Mutating a minibinder against a DUF4286 family protein from Bacteroidota

Target sequence: MYLFNETIKINHAVHREWLAWMKVKQIPEMMDTGFFLEYRISRLLGTDESDGFTYTVQYLCRDFGAYQDFQAQQAAHFERQLHERYADQYVVFRSVMKVVEAGGFN

Starting binder, 89 residues: NEEEEEVDPEEALQAAELIANFFSFLQKYSNGGGGGYIIVEFSKETLKQMIKYLEEAIKALEKSGDENSEKVKKYKELLDYLREELKKQ

In silico complex, binder last:
Amino acid sequence: MYLFNETIKINHAVHREWLAWMKVKQIPEMMDTGFFLEYRISRLLGTDESDGFTYTVQYLCRDFGAYQDFQAQQAAHFERQLHERYADQYVVFRSVMKVVEAGGFN
Amino acid sequence: NEEEEEVDPEEALQAAELIANFFSFLQKYSNGGGGGYIIVEFSKETLKQMIKYLEEAIKALEKSGDENSEKVKKYKELLDYLREELKKQ
Repeated sequence: MYLFNETIKINHAVHREWLAWMKVKQIPEMMDTGFFLEYRISRLLGTDESDGFTYTVQYLCRDFGAYQDFQAQQAAHFERQLHERYADQYVVFRSVMKVVEAGGFN
Repeated sequence: NEEEEEVDPEEALQAAELIANFFSFLQKYSNGGGGGYIIVEFSKETLKQMIKYLEEAIKALEKSGDENSEKVKKYKELLDYLREELKKQ
């Protein structure tokens, strides 16, 4: 299984609205693509929060092919969706990783 | 002291912060705290992107006179780890 991860720092002023928007719109639409089995959104604690809050948003792919198809077909749309709404209010780093082992992971 | 083209030092610093915070998050999970653990291997593409941002972030900090900061030390340690991981690919 493969994990598509977005690490995002979101400015304080839009944080609550962004979180609500993620739950109501972007995450449901990501899941509706059919490329992902599960999602998880987590707030990172112990980070420098002077200018924003840091979250991970993770989407689990069945295999690397599902990730590649998502990247080729849909990724630009979701990146643009975020940018159009929250330009200059966030920074994001996107990564992909193979799940080697997990236990008790929800 | 050569100038770097097409590199935004602010972008590199912001990306490096996200990368370092994500690794701290993963360490907490790999030690079994708070409801589970996960072991991952980063893709070659991801490793190269992380290395690039960390290198540029360190460069920006050293140019600003912060070469002995805790941030530079942390990023150099992480950079060494990521370079070793890339060699295993």

The site lay mostly on the target's beta strands. In the starting complex, the binder's first helix rested across target residues that included Asn5, Thr7, Leu44, Thr56 and Val91 to Phe93. The binder's strand and the loop after it formed backbone hydrogen bonds along the target's Val96 to Gly103 stretch, and its second helix met target Phe93 and Ser95. All structures and binding outcomes here came from computational prediction, and none was measured in an experiment. Each trial mutated the running best, initially the starting binder, and was compared with it.

Trial 1. E41V, in the binder's strand, made predicted binding weaker. Glu41 had formed a backbone hydrogen bond with target Lys98 and packed against target Val100. Valine kept both, and binder Phe42 gained a contact with target Ser95. Although valine generally suits a strand, it brought no benefit here, and the contacts did not explain the decline. The starting binder remained the running best.

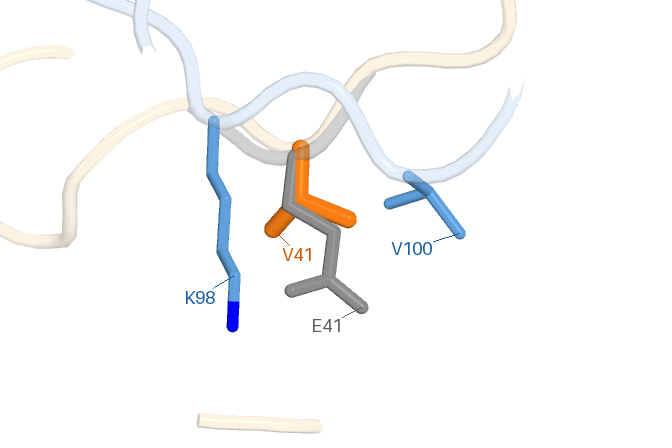
E41V beside target Lys98 and Val100, with the old side chain in gray, the new one in orange and the target's residues in blue. The close-ups each come from a single predicted structure, whose polar contacts are dashed; only those that persist from model to model count as bonds in the text.

Trial 2. With L18I in the first helix, the binder was predicted to bind more weakly. Isoleucine touched the same target residues as leucine had (Thr7, Val91, Val92 and Phe93), and binder Phe22 picked up Thr7. The two side chains are equal in size, so the cost may have come from shape: isoleucine branches next to the backbone and is less comfortable in a helix. Leu18 was retained.

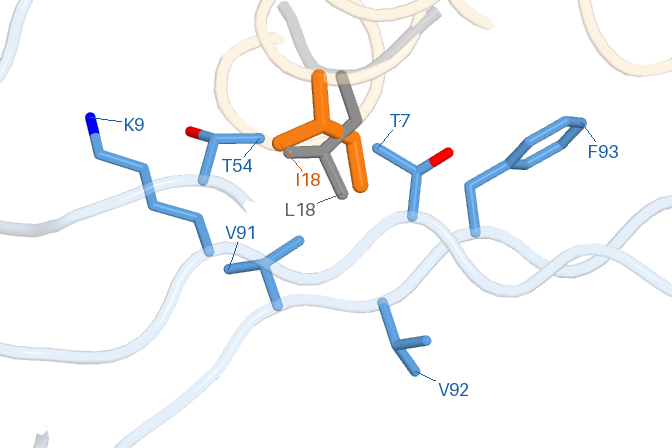
L18I among target Thr7, Val91, Val92 and Phe93.

Trial 3. F22Y, also in the first helix, was computed to be unfavorable. Phe22 had packed against target Asn5 and Met97. Tyrosine preserved those contacts, reached target Thr56 and formed hydrogen bonds with Asn5 and Gln58, while binder Phe25 lost its own contact with Thr56. The enlarged side chain may have crowded its neighbor, and new hydrogen bonds do not always repay the cost of taking a hydroxyl out of water. The mutation was dropped.

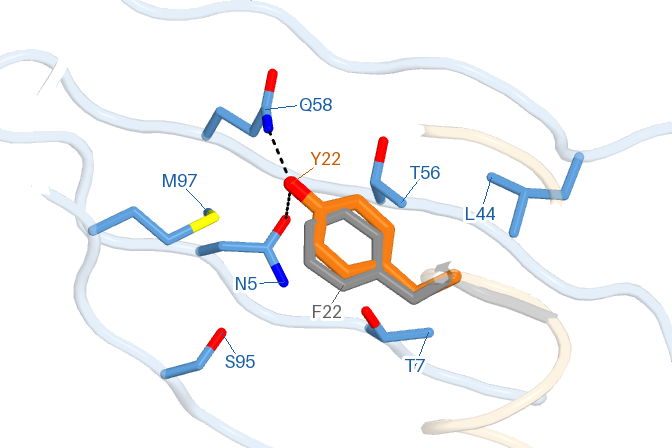
F22Y with target Asn5, Thr56, Gln58 and Met97.

Trial 4. L18E was predicted to destabilize the complex severely. No reliable binding arrangement emerged, so the glutamate's contacts could not be described. Leucine had covered a largely nonpolar patch formed by target Thr7 and Val91 to Phe93, where a negative charge would probably lose its surrounding water with little in return. The running best was unchanged.

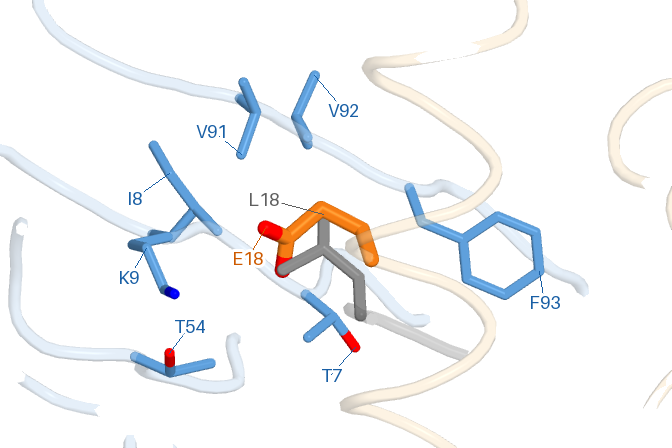
L18E near target Thr7, Lys9, Val91 and Phe93.

Trial 5. L18V proved inferior by the score and was discarded. The shorter valine still reached target Thr7 and Val91 but no longer met Val92 or Phe93. Along the first helix, binder Glu17 gained packing against target Lys9, Asn21 a hydrogen bond to target Thr54, and Phe22 a contact with Thr7. Farther away, binder Ser43 and Thr46 lost their hydrogen bonds to target Val96, and Thr46 left Ser95. This suggested that the binder had settled differently around an underfilled spot.

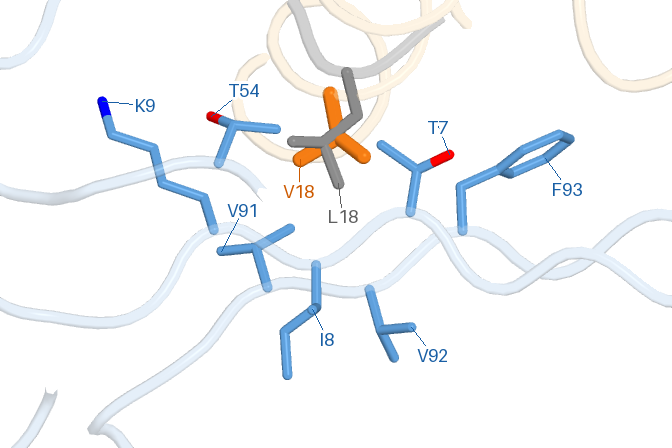
L18V facing target Thr7, Val91, Val92 and Phe93.

Trial 6. Predicted binding was much weaker with L18Q, and Leu18 stayed. Where leucine had rested on target Thr7 and Val91 to Phe93, glutamine left the binder's placement uncertain. Since glutamine is neutral, charge alone was unlikely to explain the earlier glutamate result. The patch appeared to disfavor polar groups more generally.

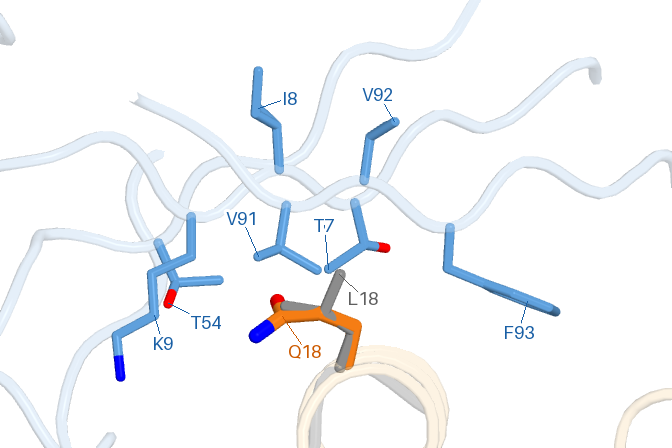
L18Q alongside target Thr7, Val91, Val92 and Phe93.

Trial 7. E17Q, in the first helix, was computed to be unfavorable and was not kept. Glu17 had formed a salt bridge with target Lys9 while lying near the like-charged target Asp48. Removing its charge would eliminate both the attraction and the repulsion. The mutant could not be placed with confidence, but the outcome suggested that the salt bridge was worth more than relief from Asp48.

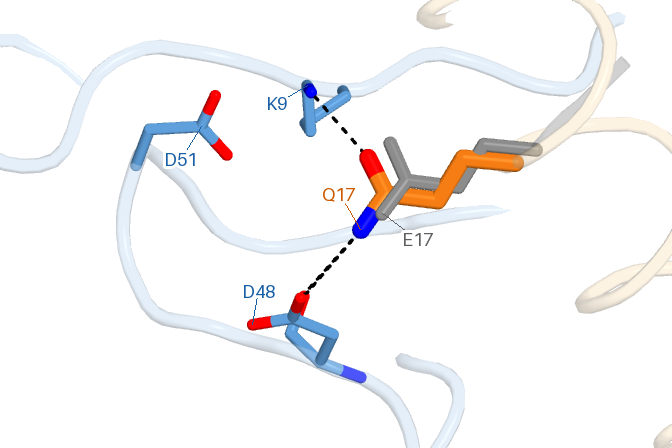
E17Q with target Lys9, Asp48 and Asp51.

Trial 8. K28N, farther along the first helix, left predicted binding about the same. Lys28 had only grazed target Leu45, and asparagine made no consistent contact with the target, as might be expected at the rim of an interface. The hydrogen bonds from binder Ser43 and Thr46 to target Val96 also disappeared, without an evident net cost. The starting binder continued as the running best.

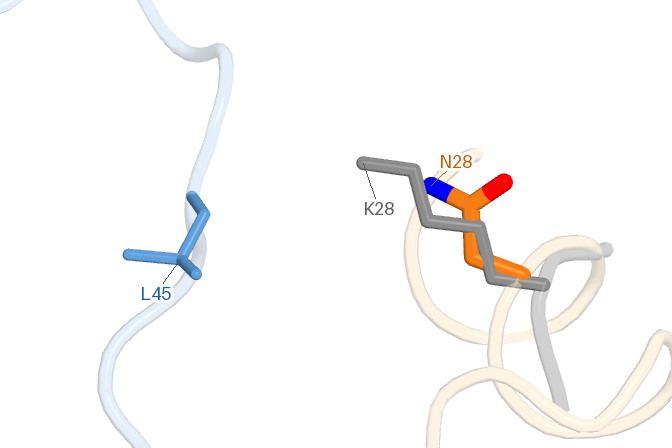
K28N next to target Leu45.

Trial 9. The binder carrying E41W was predicted to bind far more weakly. Glutamate had paired through its backbone with target Lys98 and lain against Val100, whereas tryptophan gave no dependable model of the complex. Its bulky ring system may have disturbed the strand pairing. Because the small valine had also done worse, loss of the negative charge near Lys98 might have contributed in both cases, although no salt bridge had been seen. Glu41 was retained.

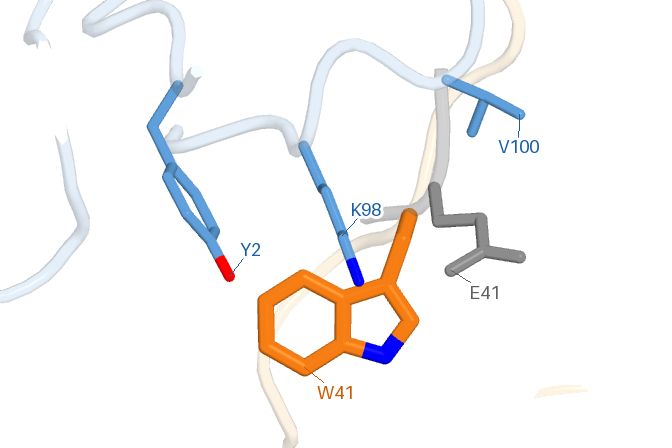
E41W near target Tyr2, Lys98 and Val100.

Trial 10. I38N, in the binder's strand, was inferior by the score. Ile38 had packed against target Val99, but asparagine merely brushed Val100. Binder Tyr37 also lost its hydrogen bond and packing with target Glu101, and binder Phe25 lost target Thr56. Replacing a nonpolar, strand-favoring residue with a polar one seemed to loosen the interface beyond the mutated position. The mutation was set aside.

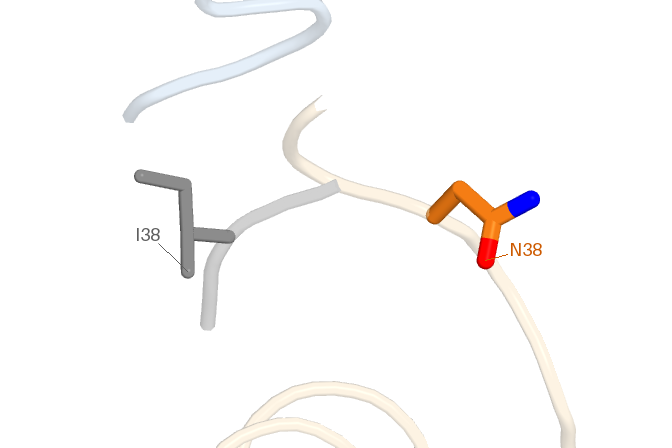
I38N, with the old binder laid onto the new pose and no target residue close enough to be drawn.

Trial 11. L18F weakened predicted binding sharply and was not adopted. Leucine's fit against target Thr7 and Val91 to Phe93 gave way to a complex with no trustworthy orientation. Phenylalanine is nonpolar too, so that property was evidently not sufficient. Its wide, rigid ring probably did not fit the space between the helix and the target's sheet.

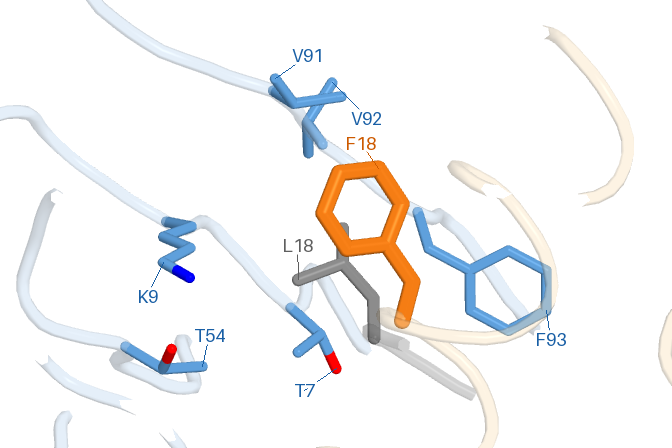
L18F among target Thr7, Val91, Val92 and Phe93.

Trial 12. I38K was predicted to destabilize the complex, and Ile38 stayed. The position of the mutant binder was too uncertain to assign contacts. Lysine would be a poor substitute for isoleucine's compact nonpolar surface against target Val99. Taken with the asparagine result, this pointed to a need for hydrophobic packing here.

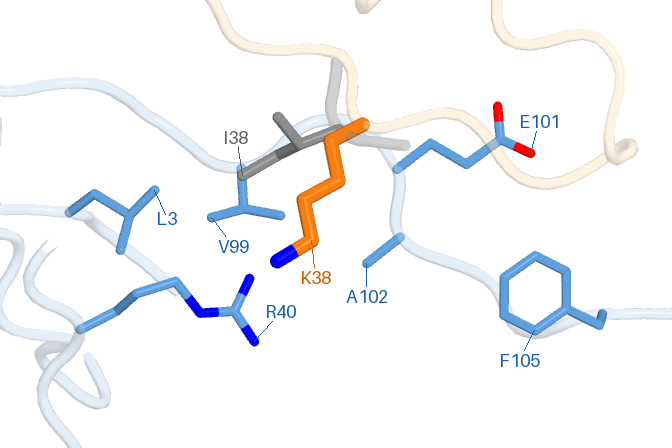
I38K with target Leu3, Arg40, Val99 and Glu101.

Trial 13. V40W, in the same strand, was computed to be highly unfavorable. Val40 had packed against target Met97, between binder Ile39 and Glu41, both of which bonded to the target's backbone. With tryptophan there was no convincing bound arrangement. A plausible reading was that so large a side chain could not be accommodated without pushing the paired strands apart. The running best did not change.

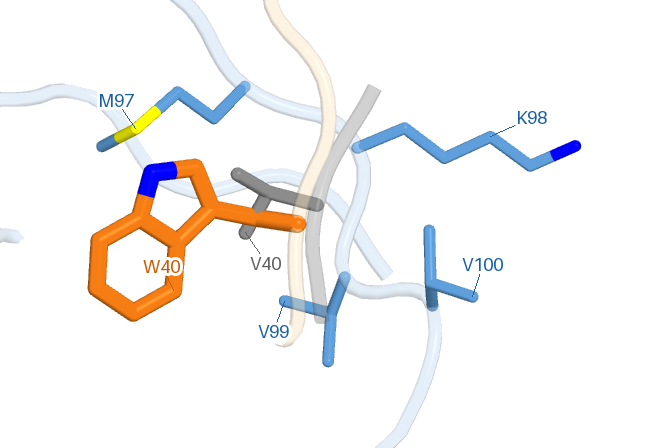
V40W beside target Met97, Lys98, Val99 and Val100.

Trial 14. F22W led to weaker predicted binding and was dropped. Tryptophan held phenylalanine's contacts with target Asn5 and Met97 and added target Ser95. As with tyrosine, a larger aromatic side chain touched more of the target yet fared worse, which suggested that room at this position was limited.

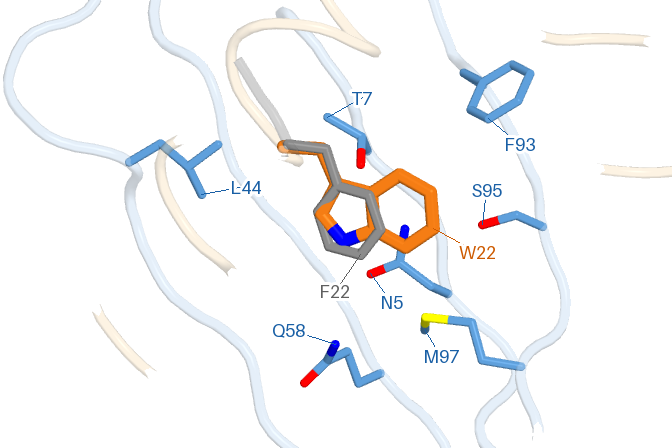
F22W with target Asn5, Ser95 and Met97.

Trial 15. With F22L, the binder was predicted to bind more tightly. Leucine gave up the ring's firm packing against target Asn5 and Met97 and only lightly touched Asn5, Thr7, Leu44, Thr56 and Ser95. Binder Phe42 gained a contact with Ser95, though that had also appeared with E41V and was unlikely to be the whole explanation. The results for all four side chains tried at this position were consistent with a smaller residue relieving crowding and letting the helix sit more comfortably. The F22L binder became the running best.

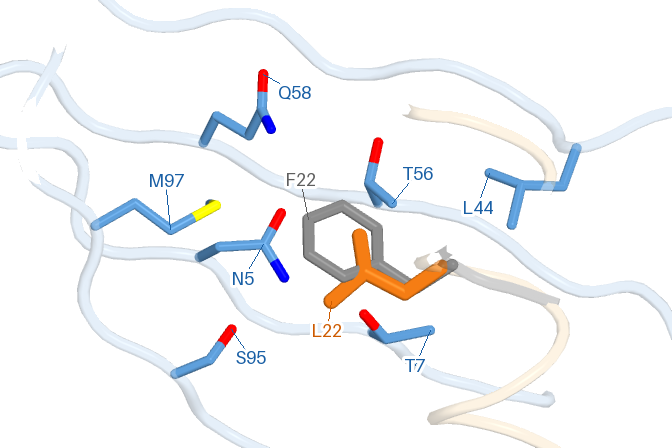
F22L surrounded by target Asn5, Thr7, Leu44, Thr56, Ser95 and Met97.

Trial 16. S43V, in the loop after the binder's strand, was predicted to stabilize the complex. In the running best, Ser43 had packed against target Val96 and formed a backbone hydrogen bond with it. Valine maintained both and also reached target Tyr2. Its branched nonpolar side chain probably covered these residues better than serine had, and may have favored the extended backbone needed for the pairing. S43V was carried forward together with F22L.

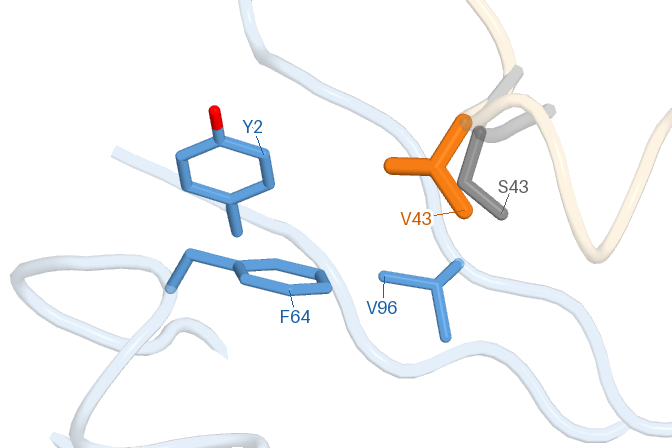
S43V with target Tyr2, Phe64 and Val96.

Trial 17. L18Y was far inferior to the new running best by the score. Leucine had still been packing against target Thr7 and Val91 to Phe93, and with tyrosine the binder's placement could not be trusted. Tyrosine combined an aromatic ring with a polar group, and each had already been poorly tolerated here, so size and polarity may both have counted against it. Leu18 was kept.

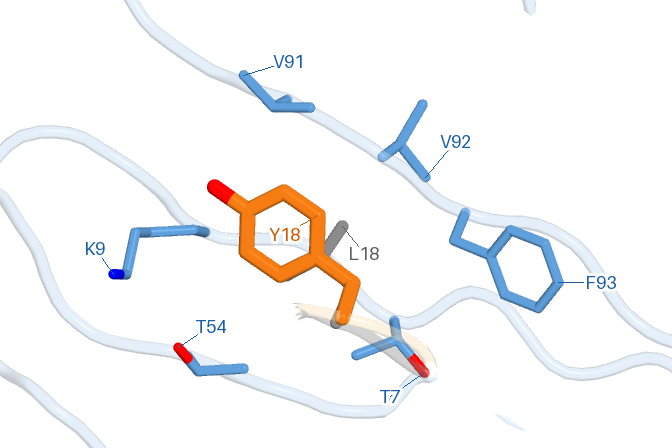
L18Y facing target Thr7, Val91, Val92 and Phe93.

Trial 18. Y37R, in the binder's strand, was computed to be roughly neutral. Tyr37 had formed a hydrogen bond with target Glu101, packed along Glu101, Ala102 and Gly103, and paired with the backbone of Gly103. Arginine retained only the backbone bond and formed no salt bridge with Glu101. The tyrosine side chain therefore seemed to contribute less than its contacts implied. The mutation was not carried forward.

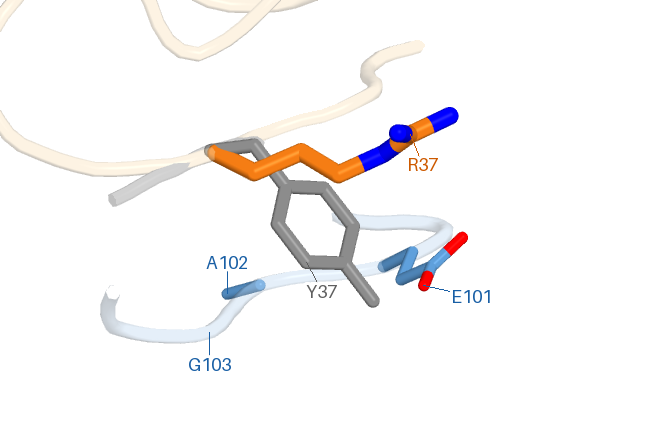
Y37R along target Glu101, Ala102 and Gly103.

Trial 19. I39K, in the same strand, made no clear difference to predicted binding. Lysine preserved isoleucine's backbone hydrogen bonds with target Val100 and Glu101 and its packing against Glu101. It lost the packing against Val100 and gained a salt bridge with Glu101, changes that may have offset each other. Ile39 remained in the running best.

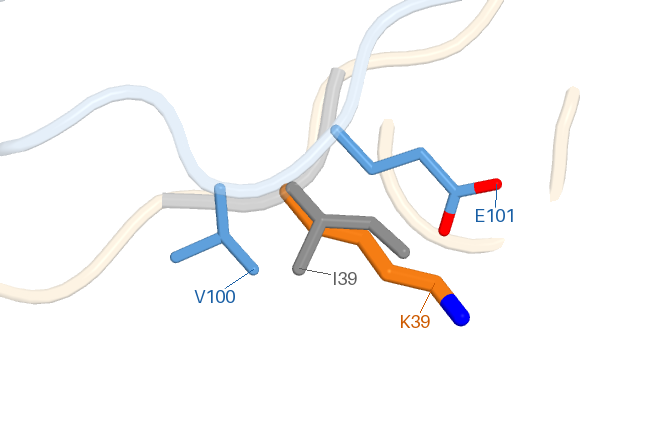
I39K beside target Val100 and Glu101.

The best design overall came from trial 16 and carried F22L and S43V. It was predicted to bind much more tightly than the starting binder, and its interface was modelled with confidence. Compared with the start, binder Leu26 now packed against target Met97, while the hydrogen bond from binder Tyr29 to target Arg40 was absent.

Final binder: NEEEEEVDPEEALQAAELIANLFSFLQKYSNGGGGGYIIVEFVKETLKQMIKYLEEAIKALEKSGDENSEKVKKYKELLDYLREELKKQ

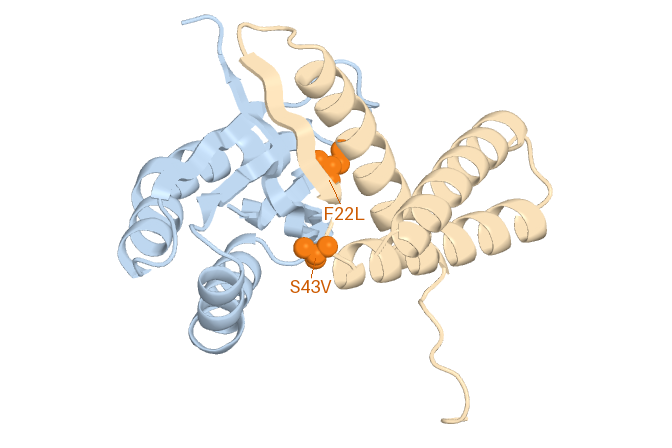
The whole final complex, with the target in pale blue, the binder in pale orange and the side chains that differ from the start as orange spheres.

For this target, the predictions favored closely fitted nonpolar side chains on the first helix, together with a strand paired to the target's backbone. Binder position 18 was especially demanding. Leucine suited target Thr7 and Val91 to Phe93, isoleucine and valine were worse, and polar or aromatic residues were much worse. Position 22 favored leucine over every aromatic residue tried, and position 17 favored a negative charge facing target Lys9. Binder Ile19, Gln49, Met50 and Tyr53 also gathered around target Phe93, and Phe25 covered target Ser42, Leu44 and Thr56, although these positions were not varied.

Along the strand and loop, the predictions favored nonpolar isoleucine at binder position 38 against target Val99, compact valine at 40 against Met97, glutamate at 41, and valine at 43 against Tyr2 and Val96. Positions 37 and 39 each accepted a positively charged residue while keeping their backbone bonds, and position 28 tolerated asparagine. The changes to avoid were polar groups at 18 and 38, aromatic rings at 18 and 22, tryptophan at 40 or 41, and loss of the charge at 17. Additional contacts or hydrogen bonds were not enough on their own to strengthen predicted binding.